Tuning a nanobody against a CPCC domain protein

The target, a cysteine-rich CPCC domain-containing protein from Actinomycetes: MDTPAKYPCPCCGHRTYTERPGSYEICSVCFWEDDDIQLRWPDRPGGANSLSLIDAQRAYAEMGAMEYRFTGIVRMAAPDEPLDDGWRPIDLTVDDFEPMGTGHAPWPADPTALYWWRPTFWRRRS

The starting nanobody, numbered sequentially rather than by an antibody scheme: QVQLVESGGGLVQAGGSLRLSCAASGRTSSISIVGWFRQAPGKERDIVAAIKFRRGRTYYADSVKGRFTISRDNAKNTVYLQMNSLKPEDTAVYYCNAEEGPDYGREFEDSWGQGTQVTVSS

This is the structural model for those sequences.
């Protein structure tokens, strides 16, 4: 496949994925697997990844991988894997995520609307 | 739960090969990832290789890339570590680890084997 990585990993912020959210690609920088359920509900553990996205972000900041056990098989971001423009970890004081429960809104047509750090975030306050 | 039993360790001369097996029993259909780890004398336990079951993708520590291959046999519920071109610094106890999932709402439980000794003599 000749397609360069264009999409950010939501755990480390680096553009390491070649497909939009829900690809199940594994980030070579932090080992986060691209599970769009855990992106949409970032406090939910036990998806493709054992930790929730929020906890994985904390682990990455502290030890360089989404979990300690994977620190030996990840690597530093390559020069062609920059942080996404404006990327930052989740901040629950400003970022509005759905509660888990019944009556879920339809999924956004463009799954990149799940990226909380972008102006196009689907739940940005109106 | 999942129980893991490692086998295939032993004494081998530098340049030689060994194949380790990690046989899983119990609730094996829930396994999402198996990793091989090693602990050399005086060092912490470090990951060597991993296989994610979803698409069978494999990952390796830099120190073993090109020499070791992780694979799985679903019919036998067994994950293998083929170790070629062994060096004295590969001497360690090798452990397999399995995580179970997904189970949305709960972090995975994981299981460890008891380990198998690999000794590489010069």
């Amino acid at each position: 496949m000749d397609t360069p990585a264009k999409y950010p990993c939501p755990c480390c912020g680096h553009r390491t994925y070649t497909e939009r959210p829900g690809s199940y690609e594994i980030c070579s920088v932090c080992f986060w697997e691209d599970d769009d359920i855990q992106l949409r509900w970032p406090d939910r553990p036990g998806g493709a990844n054992s930790l929730s996205l929020i906890d994985a972000q904390r682990a990455y900041a502290e030890m360089g991988a989404m979990e300690y056990r994977f620190t030996g098989i990840v690597r530093m971001a390559a020069p062609d894997e920059p942080l996404d423009d404006g990327w930052r970890p989740i901040d629950l004081t400003v970022d509005d995520f759905e509660p888990m429960g019944t009556g879920h809104a339809p999924w956004p047509a463009d799954p990149t609307a799940l990226y909380w750090w972008r102006p196009t975030f689907w739940r940005r306050r109106s | 739960q999942v129980q893991l039993v490692e086998s295939g360790g032993g004494l081998v001369q530098a340049g030689g090969s060994l194949r380790l097996s990690c046989a899983a029993s119990g609730r094996t259909s829930s396994i999402s990832i198996v990793g091989w780890f090693r602990q050399a004398p005086g060092k912490e336990r470090d990951i060597v290789a991993a296989i994610k079951f979803r698409r069978g993708r494999t990952y390796y520590a830099d120190s073993v890339k090109g020499r070791f291959t992780i694979s799985r046999d679903n019919a036998k519920n067994t994950v293998y570590l083929q170790m070629n071109s062994l060096k004295p610094e590969d001497t360690a106890v090798y452990y397999c680890n399995a995580e179970e999932g997904p189970d949305y709402g709960r972090e995975f439980e994981d299981s460890w084997g008891q380990g198998t000794q690999v000794t590489v003599s010069s």

The target's site includes strand residues Y24, I26, F31 and acidic E33, a glycine-rich loop from R44 to S50, and helical R69 and F70. The binder's CDR2 meets the strands, while CDR3 reaches the loop and R69. All structures and outcomes here are computed, not measured. Each design is compared with the parent, the best so far.

Q: The binder's R57 (CDR2) grazes the target's E25 and I26, while F108 (CDR3) rests on G46 and S50. Is the predicted effect of R57I with F108I on affinity positive, negative or null?

A: Negative. I57 finds no steady partner, and I108 keeps a backbone hydrogen bond to S50 but stops packing against it. Neighbouring CDR3 contacts with the target's L51 and R69 also loosen.

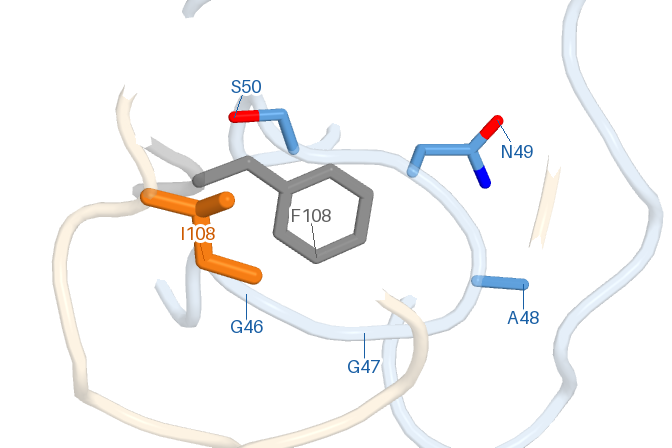
F108I beside target G46 to S50, with the old side chain gray, the new one orange and target residues blue. In every panel, a dashed line is a polar contact in that particular model; some don't hold up in repeat predictions, and the text doesn't count them.

Q: The binder's K52 (CDR2) touches I26, salt-bridges E33 and hydrogen-bonds to A48's backbone. S32 (CDR1) lacks steady contact, and R106 (CDR3) skims P45 and G46. Do S32D, K52H and R106Y weaken the modelled interaction?

A: No, it tightens, and this becomes the parent. H52 lies against I26 and E33 and hydrogen-bonds to E33, while the binder's R55 gains a salt bridge to E19. The compact ring may fit better, but no mutation is tested alone. Y106 has no steady partner, and D32 sits near like-charged E33.

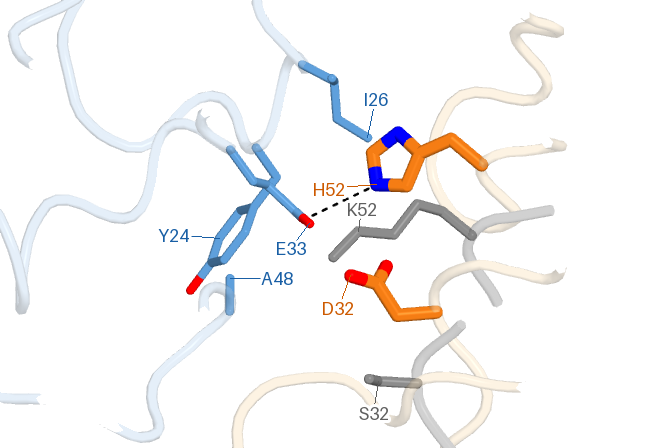
K52H and S32D with target Y24, I26, E33 and A48.

Q: In CDR2, H52 holds I26 and E33, R55 engages E19 and S23 to E25, and Y59 covers I26, F31 and I73. Before I order H52F, R55L and Y59R, are they predicted to hurt binding?

A: Yes, badly, and no reliable pose emerges. Plausible causes are lost polar partners for the target's glutamates and a charge placed on a hydrophobic patch.

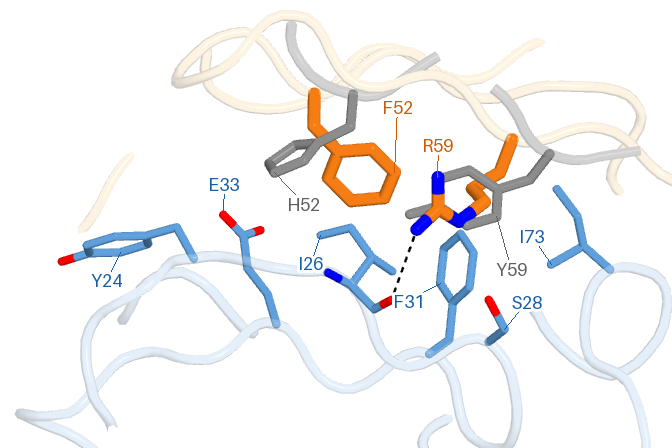
Y59R and H52F with target I26, F31, E33 and I73.

Q: The binder's D32 is near E33, and Y59 lies on the hydrophobic patch. Is the D32S, Y59N variant a stronger predicted binder?

A: No, it is far weaker, with no trustworthy pose. The starting design docks with serine at 32, so suspicion falls on asparagine, probably too small and polar for the patch.

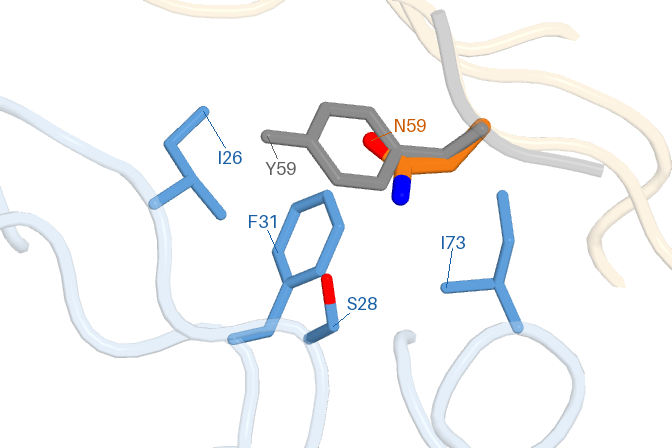
Y59N with target I26, S28, F31 and I73.

Q: Besides Y59 on its patch, the binder has N97 (CDR3) brushing R69, and Y104 (CDR3) hydrogen-bonding to D35 while nestling against I37, R44 and G47. With Y59W, N97I and Y104W, is modelled binding less or more avid?

A: Far less avid, and the docking is uncertain. Tryptophan is aromatic but bulkier and lacks tyrosine's hydroxyl, which could matter at either position.

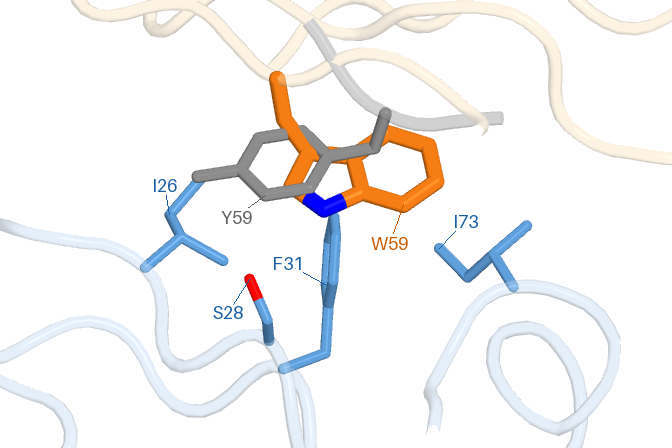
Y59W with target I26, S28, F31 and I73.

Q: The binder's R54 (CDR2) leans on Y24, and Y104 bonds to D35. Is predicted binding preserved with R54E and Y104E?

A: No, it falls sharply, leaving no dependable pose. Both mutations bring negative charge toward an already acidic surface, so repulsion is plausible.

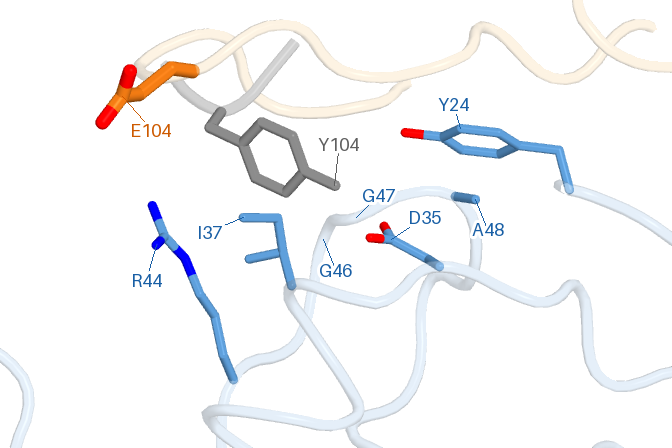
Y104E overlaid on the parent's pose, with target D35, I37 and R44.

Q: The binder's P102 (CDR3) touches Y24, G47 and A48, close to Y104's site by D35. How do P102S and Y104H affect predicted affinity?

A: Very negatively. S102 hydrogen-bonds to G46's backbone, but H104 makes no lasting contact. The shorter ring probably cannot reproduce tyrosine's reach.

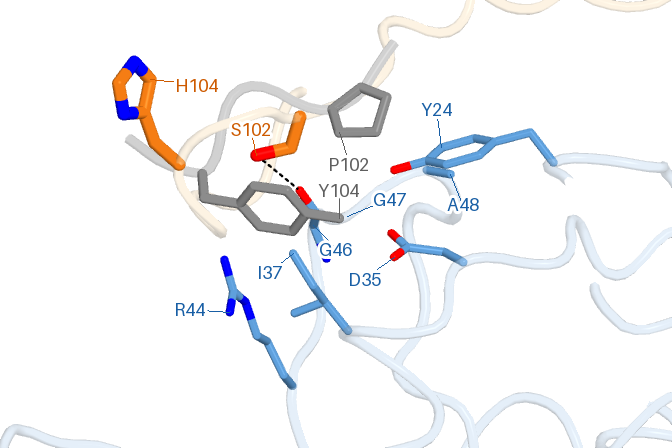
Y104H and P102S with target Y24, D35, I37 and G47.

Q: The binder's R54 rests on Y24, and D103 (CDR3) grazes G46. Do R54W and D103S weaken the modelled interaction?

A: Yes, greatly. S103 forms a backbone hydrogen bond with G46, but W54 has no steady partner and the binder's R55 loses E19 and E25. This edge of CDR2 may depend on the arginine.

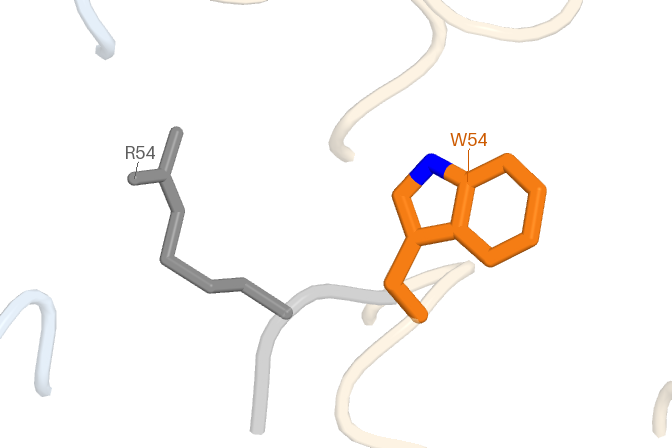
R54W, with the parent overlaid on the variant's pose.

Q: The binder's R54 meets Y24, R57 hydrogen-bonds to S28 near like-charged R75, and E99 (CDR3) salt-bridges R69. Would R54P, R57G and E99D hurt predicted binding?

A: Yes, severely, and the pose changes. D99 keeps the salt bridge, but P54 disengages and G57 only skims the target. Proline and glycine may reshape CDR2.

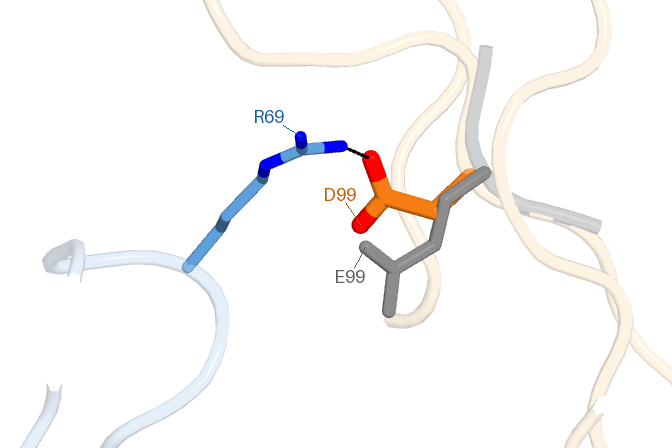
E99D with target R69, the parent overlaid on the variant's pose.

Q: The binder's Y59 covers I26, F31 and I73, and P102 meets Y24, G47 and A48. Do Y59T and P102E give a stronger predicted binder?

A: No, a much weaker one that cannot be placed reliably. Threonine likely covers too little of the patch, and glutamate may crowd the loop.

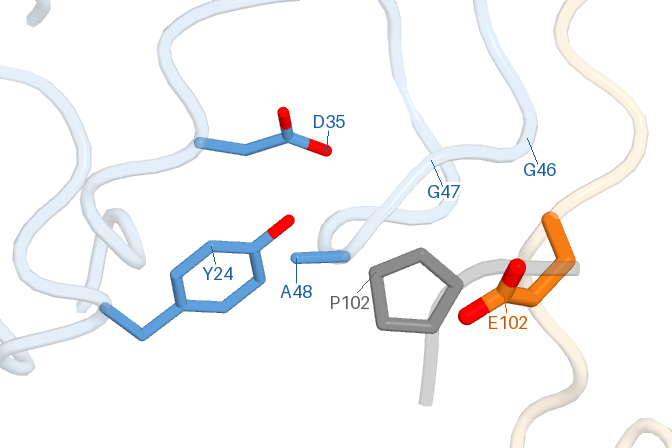
P102E with target Y24, D35, G47 and A48.

Q: The binder's D32 neighbours E33, and A50 (CDR2) lightly touches F31 and I73. With D32N and A50D, is the expected binding less or more avid?

A: Much less avid, without a credible pose. Asparagine should ease repulsion from E33, so burying aspartate beside the hydrophobic patch is the likelier problem.

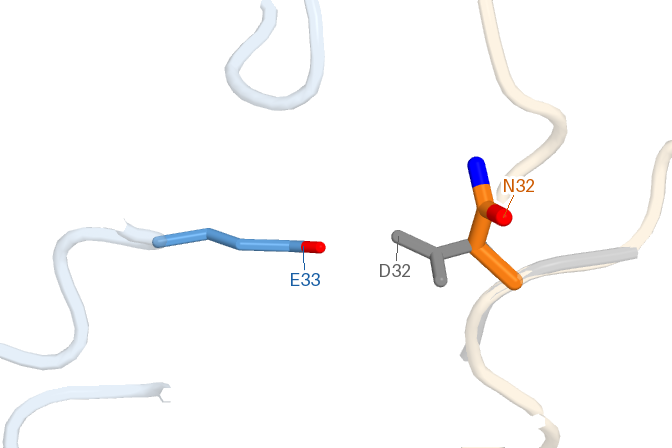
D32N overlaid on the parent's pose, with target E33.

Q: The binder's R55 salt-bridges E19, bonds to S23's backbone and lies along Y24 and E25, while F108 rests on S50. Is predicted binding preserved with R55K and F108T?

A: Preserved and improved, giving a new parent. K55 retains S23 and E25, though not E19 or Y24 in this model. T108 contacts G46 and S50, and Y104 now also packs against D35. A small polar residue may suit this loop, but the contacts do not clearly explain the gain.

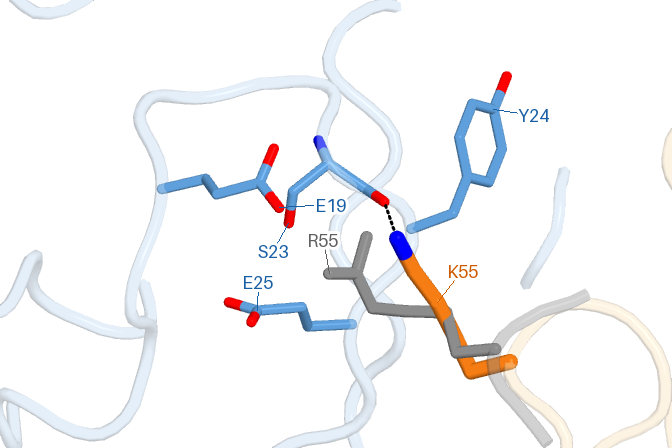
R55K with target E19, S23, Y24 and E25.

Q: The binder's Y104 sits among D35, I37, R44 and G47, and T108 touches G46 and S50. What is the predicted effect of Y104N with T108N?

A: Strongly negative, with no convincing pose. Asparagine can hydrogen-bond, but at 104 it probably lacks the necessary length and surface.

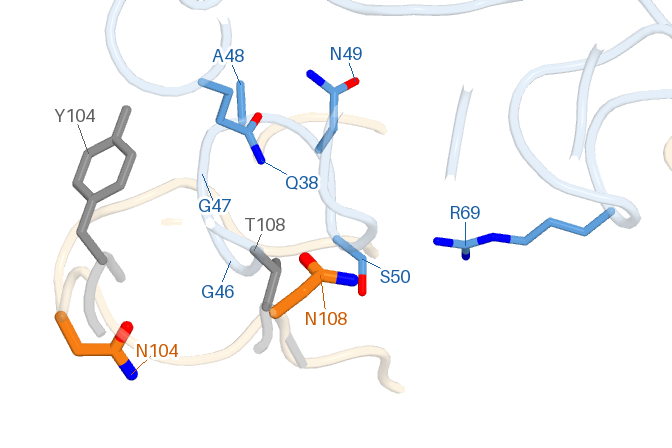
Y104N and T108N overlaid on the parent's pose, with target G46 to S50.

Q: The binder's I33 (CDR1) touches I26, and G105 (CDR3) has no steady partner. Do I33L and G105T weaken the modelled interaction?

A: No, it tightens, and both carry forward. L33 reaches F31 and F70, contacts that isoleucine made in the starting design and later lost. T105 only brushes P45 and G46, but Y104 gains a backbone hydrogen bond to R44, Y106 meets P45, and K55 engages Y24 and E19. Leucine may fit the aromatics better, or threonine may steady CDR3.

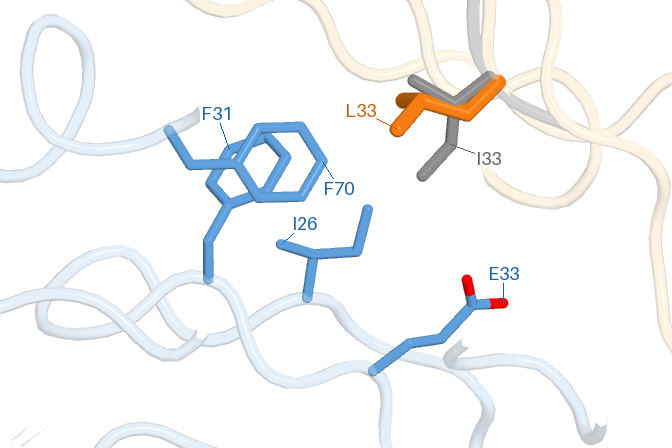
I33L with target I26, F31, E33 and F70.

Q: The binder's H52 bonds to E33, E99 pairs with R69 near like-charged E67, and Y104 bonds to D35 and R44. Are H52K, E99I and Y104E expected to hurt binding?

A: Yes, heavily, and the pose shifts. K52 salt-bridges E33, but I99 cannot pair with R69 and E104 loses steady contact. Those losses probably outweigh the new bridge.

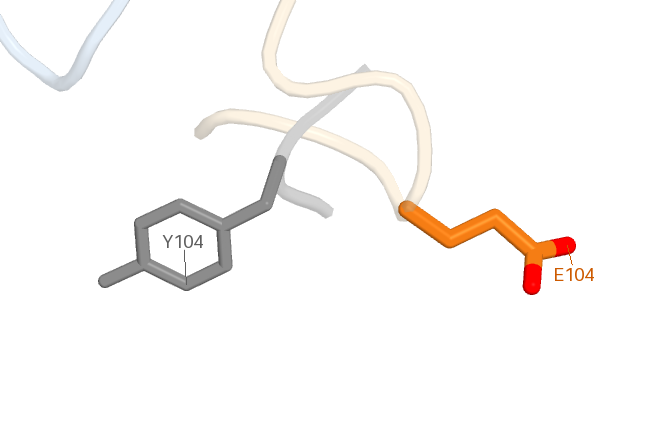
Y104E, with the parent overlaid on the variant's pose.

Q: The binder's H52 sits against I26 and E33, and Y106 against P45. Is the H52R, Y106L variant a stronger predicted binder?

A: No, it is far weaker. R52 salt-bridges E33, yet L106 hardly reaches P45, L33 loses F31, and K55 slips off Y24 and E25. The long arginine may displace its neighbours.

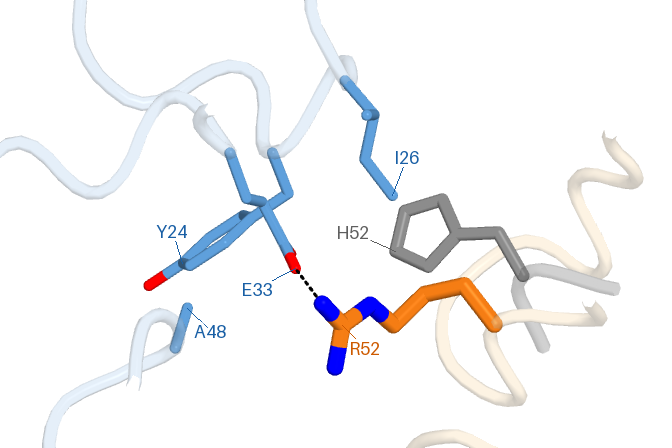
H52R with target Y24, I26, E33 and A48.

The best design carries S32D, I33L, K52H, R55K, G105T, R106Y and F108T. It is predicted to bind far better than the start, with a confidently modelled interface: QVQLVESGGGLVQAGGSLRLSCAASGRTSSIDLVGWFRQAPGKERDIVAAIHFRKGRTYYADSVKGRFTISRDNAKNTVYLQMNSLKPEDTAVYYCNAEEGPDYTYETEDSWGQGTQVTVSS

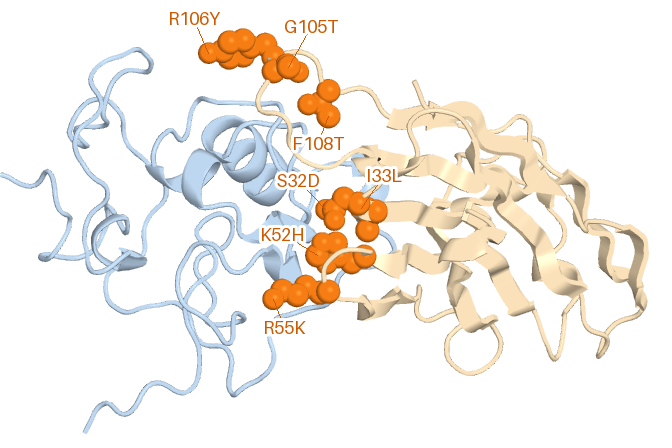
The final complex, target pale blue and binder pale orange, with mutated side chains as orange spheres.

What does this target want? Mutations always came in groups, so preferences at single positions are inferences. The predictions favor hydrophobic cover for the target's I26, F31, F70 and I73, supplied by the binder's Y59, L33 and framework I47. They favor tyrosine at binder position 104, whose ring fits beside I37 and R44 while it hydrogen-bonds to D35.

Along the target's strands, they favor the binder's compact H52 at E33, R54 on Y24 and a positive residue at 55 near E19. The binder's acidic E99 complements R69, while P102, Y106 and a small T108 line the glycine-rich loop.

The predictions argue against replacing the binder's Y59, Y104 or R54, putting charge by the hydrophobic patch, or adding acid near the target's D35. An extra salt bridge to E33 does not make up for lost packing in these models.